A histidine sits on a loop of the SUKH-3 immunity protein from Streptomyces, with several side chains of a 71-residue minibinder gathered around it. Nearby, the target's strands offer aromatic rings and acidic groups.

Target: MRFPSTRQEAEAWFRRYGWSPERDIGAEADVLVQKAREQAAEYGVSYVVSEFARDFIRSFGGLRILFDDSPENHFVAKPGFAYKGGAEGIEEFSGELGESLFPLGFDTYDGAVMLVDGRGRFFLMHHTGNYYLGDDALQAVTNFMTADMQDAEDFYV

Starting binder: MEEIKKRIIELAVEMKKIDEFDPEYKEKFKEIRKLAEKIGLLKFLMKLFIFGEGVKDLSIEELKEKLKSIL

Every structure here is modelled, and every binding outcome is a prediction drawn from those models, with nothing measured.

That histidine is the target's His127. The binder's helix 2 lies against it, while helix 3 reaches target Phe67, Tyr131 and Phe144. Each variant is built on the current lead, initially the starting binder.

Is the E20P+Y25F+F51M variant predicted to bind more strongly than the current lead?

Prediction: No, about the same, so the lead stays. Binder Pro20 gives up glutamate's hydrogen bond to target His127, while Phe25 adds contact with target Thr128. Binder Met51 keeps target Phe67 and Phe144 but trades Asp107 for Ala147. Gains and losses may cancel.

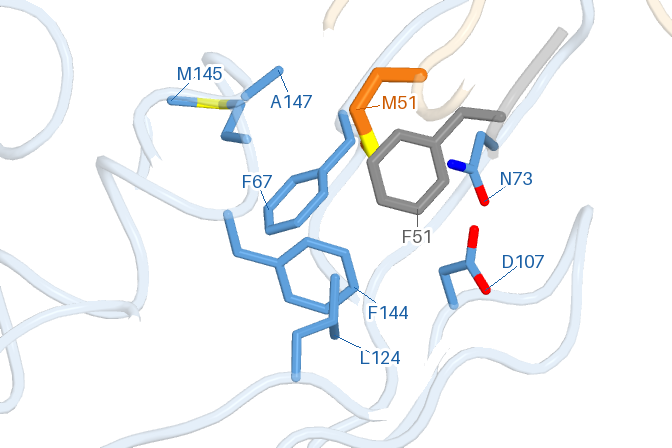
F51M beside target Phe67 and Phe144, with the old side chain gray, the new orange and target residues blue. In every panel, a dashed line is a polar contact in that particular model; the discussion ignores those that don't recur across predictions.

Claim: the M46Q+K47Y+F51M variant and the current lead have similar predicted affinity. True or false?

Prediction: False; the variant binds better and becomes the lead. On binder helix 3, Gln46 replaces methionine's packing against target Tyr131 and Met149 with hydrogen bonds to the backbone of Ala147 and Met149. Where lysine met only target Ala147, binder Tyr47 also reaches target Phe3 and Thr146 and hydrogen-bonds to target Asp68, a plausible fit for a ring with a polar tip. Binder Met51 retains target Phe67 and Phe144. No single change can take the credit here.

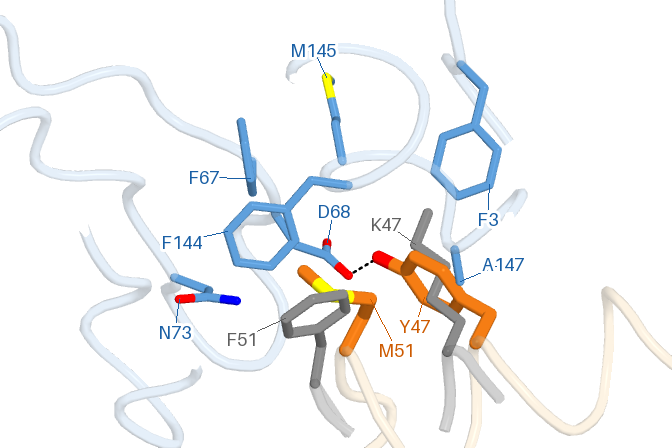
F51M and K47Y among target Phe3, Phe67, Asp68 and Phe144.

Would the Y25F+D57H variant hurt the binder's predicted grip?

Prediction: No, it would improve it, and both changes carry forward. Phe25, on binder helix 2, lies against target His127 and Thr128 as tyrosine did. In the loop after helix 3, His57 exchanges aspartate's hydrogen bond to target Tyr109 for packing there and a hydrogen bond to target Asp110. Removing a negative charge beside that acid may help.

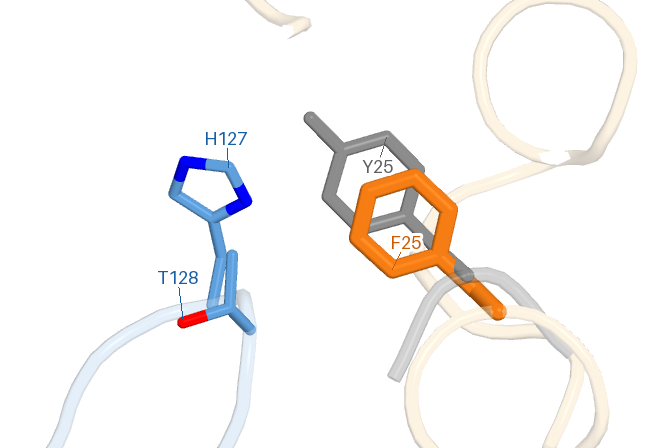
Y25F beside target His127 and Thr128.

Is the Y47K+I50F variant predicted to be a stronger binder than the current lead?

Prediction: No, far weaker. Binder Lys47 bonds to the backbone of target Met145 but loses target Phe3, Thr146 and Asp68. Binder Phe50 keeps isoleucine's packing partners yet loses the backbone hydrogen bond to target His126, perhaps because its bulk shifts the helix.

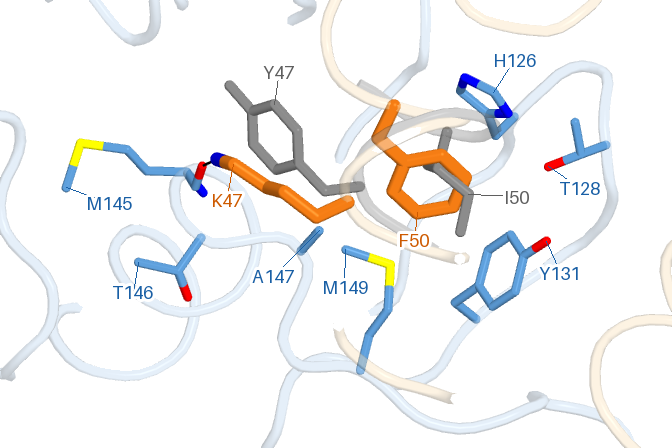
I50F and Y47K near target His126, Tyr131 and Ala147.

Claim: the E53K variant matches the current lead in modelled binding. True or false?

Prediction: False; it binds worse. Either side chain in this binder loop rests against target Pro71, so the contacts don't explain the drop. The charge reversal may matter.

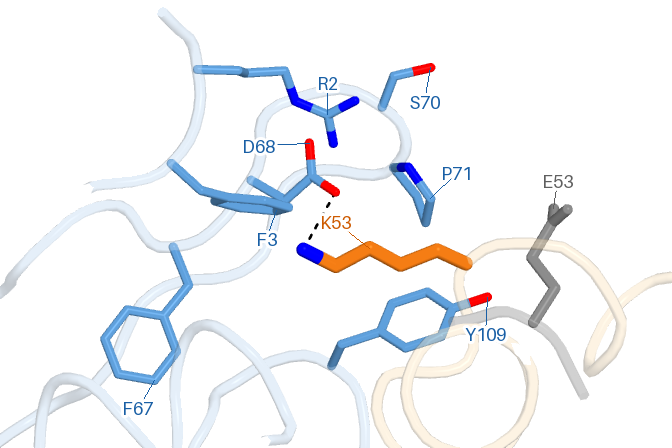
E53K near target Arg2, Asp68 and Pro71.

Would the F25A+K26R+K56A variant loosen the binder's predicted hold?

Prediction: Yes, greatly. Binder Ala25 loses the ring's contacts with target His127 and Thr128, and binder Ala56 lets go of His127 too. Binder Arg26 adds hydrogen bonds to the backbone of target His126 and His127, apparently too little to compensate.

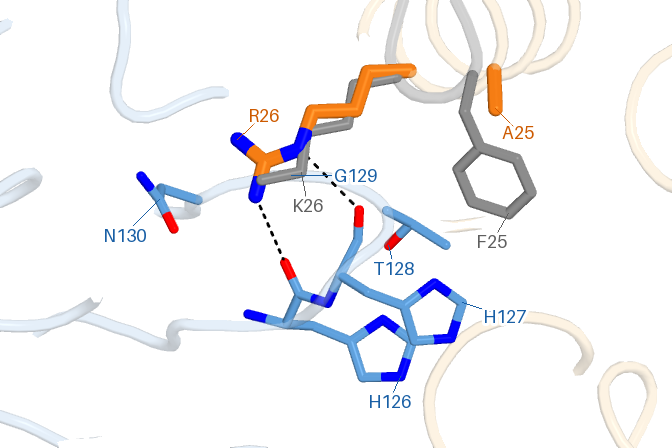
K26R and F25A beside target His126, His127 and Thr128.

Is the K30I+I50A variant expected to bind more tightly than the current lead?

Prediction: No, far more weakly. The model cannot place this variant reliably, so its contacts are unknown. The changes remove the binder's salt bridge partner for target Glu153 and most of the side chain that nestled against target His126, Tyr131 and Met149.

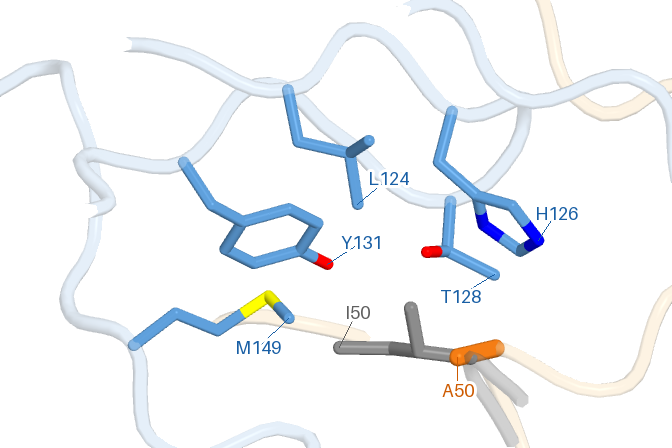
I50A overlaid on the lead's pose, near target His126, Tyr131 and Met149.

Claim: the F49V variant and the current lead are predicted to bind about equally. True or false?

Prediction: False; the variant binds far worse. Both side chains only graze the target, though binder Met51 loses contact with target Ala147. That hardly explains so large a drop; the ring may help position helix 3.

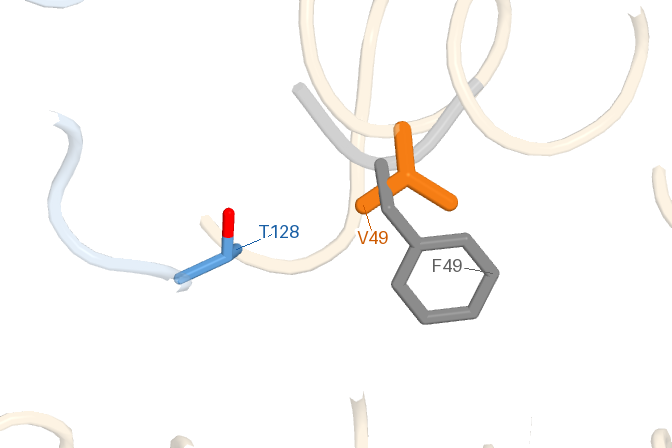
F49V near target Thr128.

Would the F25Y+I50L variant weaken modelled binding?

Prediction: Yes, sharply. Binder Tyr25 keeps target His127 but loses Thr128. Binder Leu50 has isoleucine's packing partners without the backbone hydrogen bond to target His126. Side-chain branching may matter here, although the two changes aren't separated.

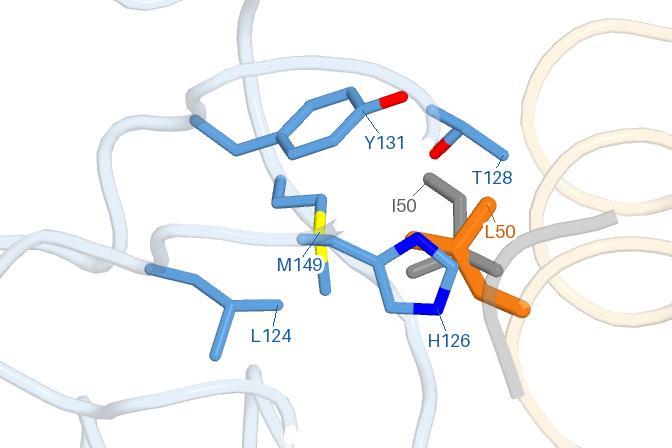
I50L among target His126, Tyr131 and Met149.

Is the L48F variant predicted to bind more strongly than the current lead?

Prediction: Yes, and it becomes the lead. Neither side chain at this helix 3 position makes lasting contact with the target, though binder Lys43 regains contact with target Thr146. The benefit is probably indirect, perhaps through the binder's own packing.

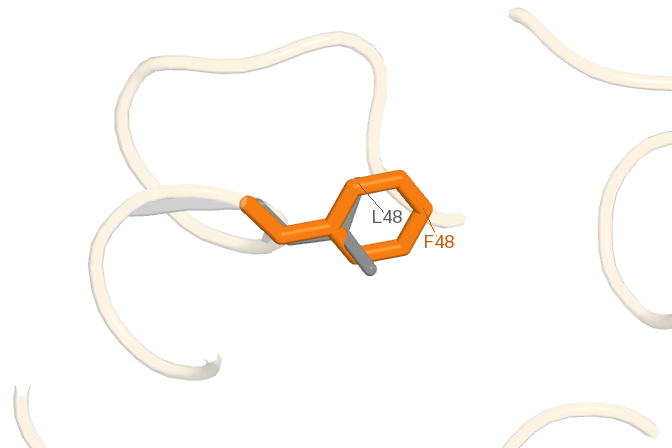
L48F, with no target residue close enough to draw.

Claim: the F49H variant leaves predicted affinity about level. True or false?

Prediction: False; it binds far worse. No dependable binding pose emerges. With both valine and a polar ring faring badly, binder position 49 seems to need a large nonpolar side chain, despite only brushing target His126 and Thr128.

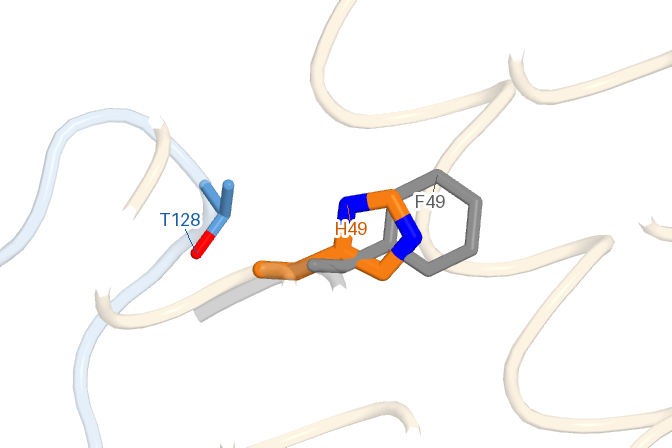
F49H near target Thr128.

Would the Y47S+K56D variant hurt the binder's modelled grip?

Prediction: Yes, badly. Binder Ser47 just skims target Ala147, giving up tyrosine's broad packing and its hydrogen bond to target Asp68. Binder Asp56 gains a hydrogen bond to target His127 but sits near target Asp110, where like charges probably repel.

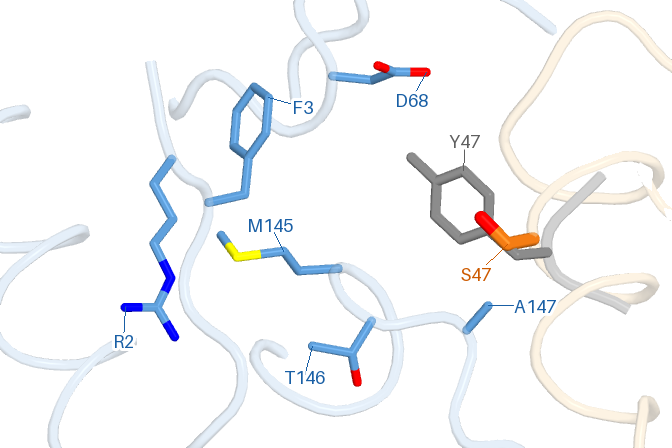
Y47S near target Phe3, Asp68 and Ala147.

Is the F29N+K43W+K56Q variant expected to be a stronger binder than the current lead?

Prediction: No, far weaker. In the lead, binder Phe29, Lys43 and Lys56 touch target Thr128, Thr146 and His127, respectively. The variant's placement is too uncertain to show what replaces those contacts, and no one change can be blamed.

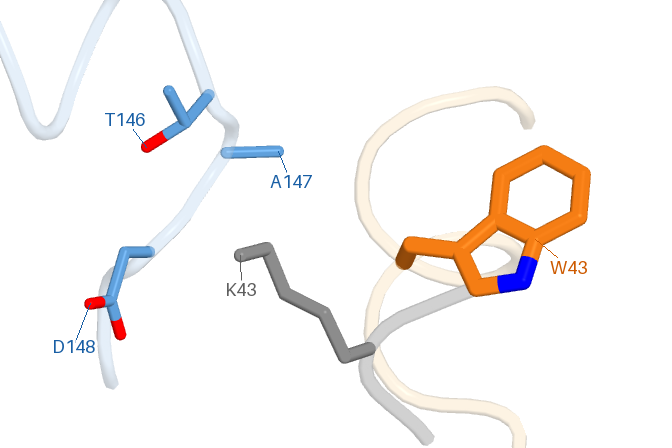
K43W overlaid on the lead's pose, beside target Thr146, Ala147 and Asp148.

Claim: the E20R+R33M variant equals the current lead in predicted binding. True or false?

Prediction: False; it binds far worse. Arg20, in a binder loop, gains a salt bridge to target Asp110 and a hydrogen bond to His127. On binder helix 2, however, Met33 loses arginine's packing against target Tyr131 and its salt bridge to Asp151. Those losses may outweigh the gains.

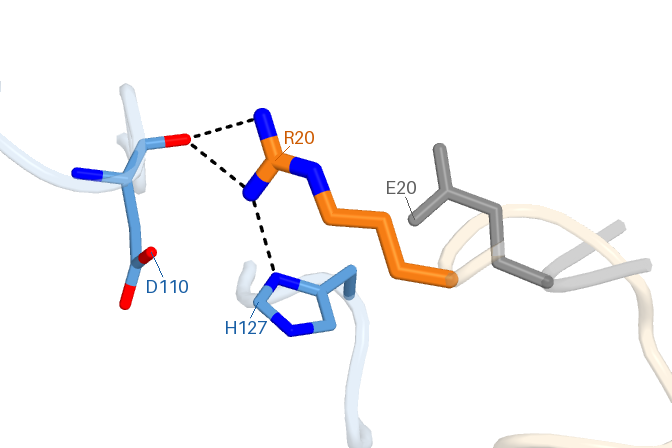
E20R beside target Asp110 and His127.

Would the K30H variant weaken predicted binding?

Prediction: Yes. Binder His30 hydrogen-bonds to target Asp151, replacing lysine's salt bridge to target Glu153. A long, positively charged side chain seems better suited to this acidic patch.

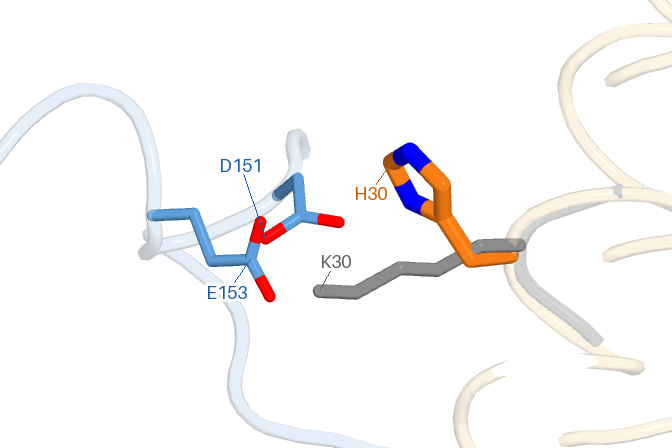
K30H beside target Asp151 and Glu153.

Is the Y47L variant predicted to bind more tightly than the current lead?

Prediction: No, more weakly. Binder Leu47 still meets target Thr146 and Ala147, but loses target Phe3 and the hydrogen bond to target Asp68. This lone change suggests that tyrosine's reach and hydroxyl offer more than nonpolar bulk alone.

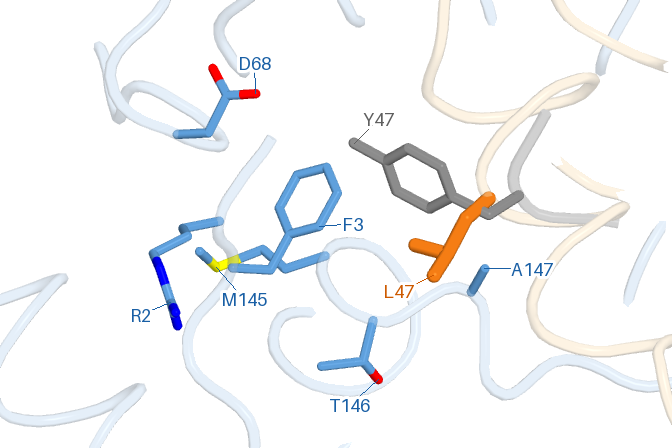
Y47L near target Phe3, Asp68 and Thr146.

Claim: the F25N+Y47I+I50L variant and the current lead have similar modelled affinity. True or false?

Prediction: False; the variant binds far worse. Without a trustworthy pose, its contacts can't be read. It removes the binder's rings facing target His127 and Phe3 and reshapes the side chain facing target Tyr131, plausibly disturbing both helices' fit.

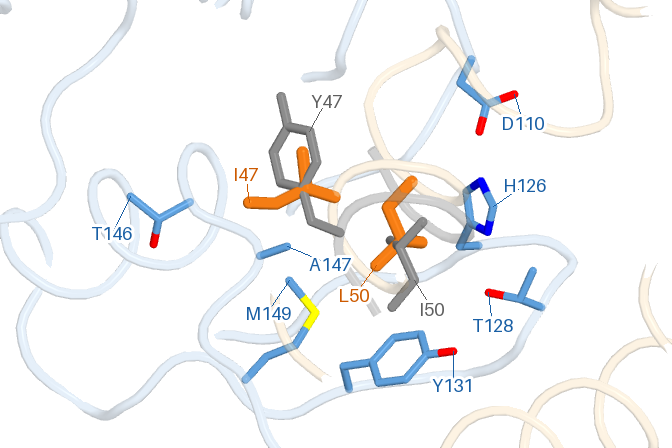
I50L and Y47I near target His126, Tyr131 and Ala147.

Would the M51F+H57G variant loosen the binder's predicted hold?

Prediction: Yes. Binder Phe51 keeps target Phe67 and Phe144, swapping Ala147 for Asp107, while binder Gly57 has no side chain to engage target Tyr109 and Asp110. Binder Ile50 also loses its backbone hydrogen bond to target His126. Either change could be responsible.

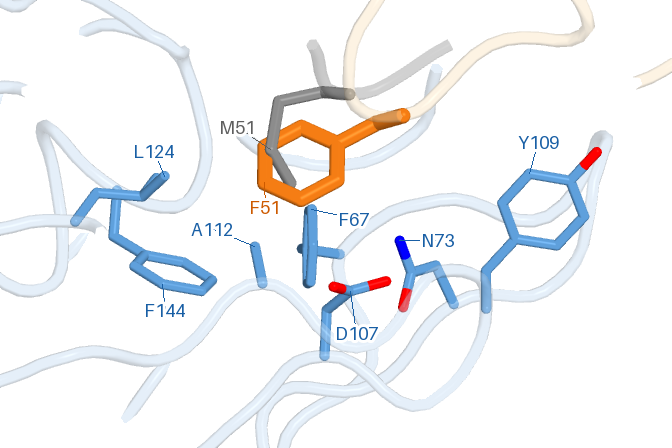
M51F among target Phe67, Asp107 and Phe144.

Is the E20D variant expected to be a stronger binder than the current lead?

Prediction: No, about equivalent, so the lead stays. The shorter acid in this binder loop still rests against target His127, suggesting that exact length matters little.

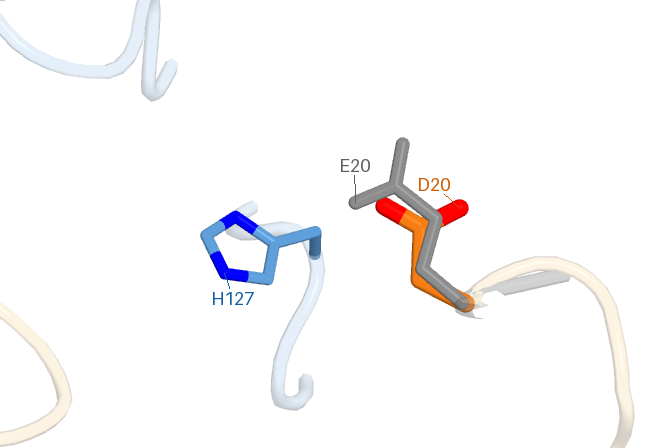
E20D beside target His127.

The best design overall carries Y25F+M46Q+K47Y+L48F+F51M+D57H. It is predicted to bind far better than the start, with a confidently modelled interface.

Final binder: MEEIKKRIIELAVEMKKIDEFDPEFKEKFKEIRKLAEKIGLLKFLQYFFIMGEGVKHLSIEELKEKLKSIL

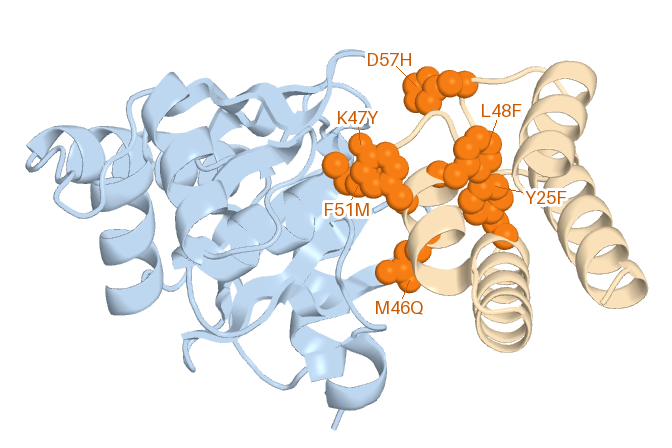
The final complex, with the target pale blue, the binder pale orange and changed side chains as orange spheres.

For this target, the predictions favor a closely fitted helix 3. That means binder Tyr47 spanning target Phe3, Asp68 and Ala147, and binder Ile50 against target His126, Tyr131 and Met149, although position 50 was only changed in combination. Binder Gln46 offers hydrogen bonds to the target's backbone and Met51 a flexible nonpolar chain for its aromatic patch, neither tested alone. Phenylalanine is favored at binder positions 48 and 49 despite little or no direct contact.

Elsewhere, the favored binder sets Phe25 and Phe29 against the target's His127–Thr128 loop, positive Lys30 and Arg33 against target Glu153 and Asp151, and His57 beside target Tyr109 and Asp110. Binder position 20 looks more tolerant. The predictions argue against shrinking the binder's aromatics at 25, 47 and 49, reshaping Ile50, reversing the charge at 53 or 56, or giving up helix 2's salt bridges, even for new hydrogen bonds.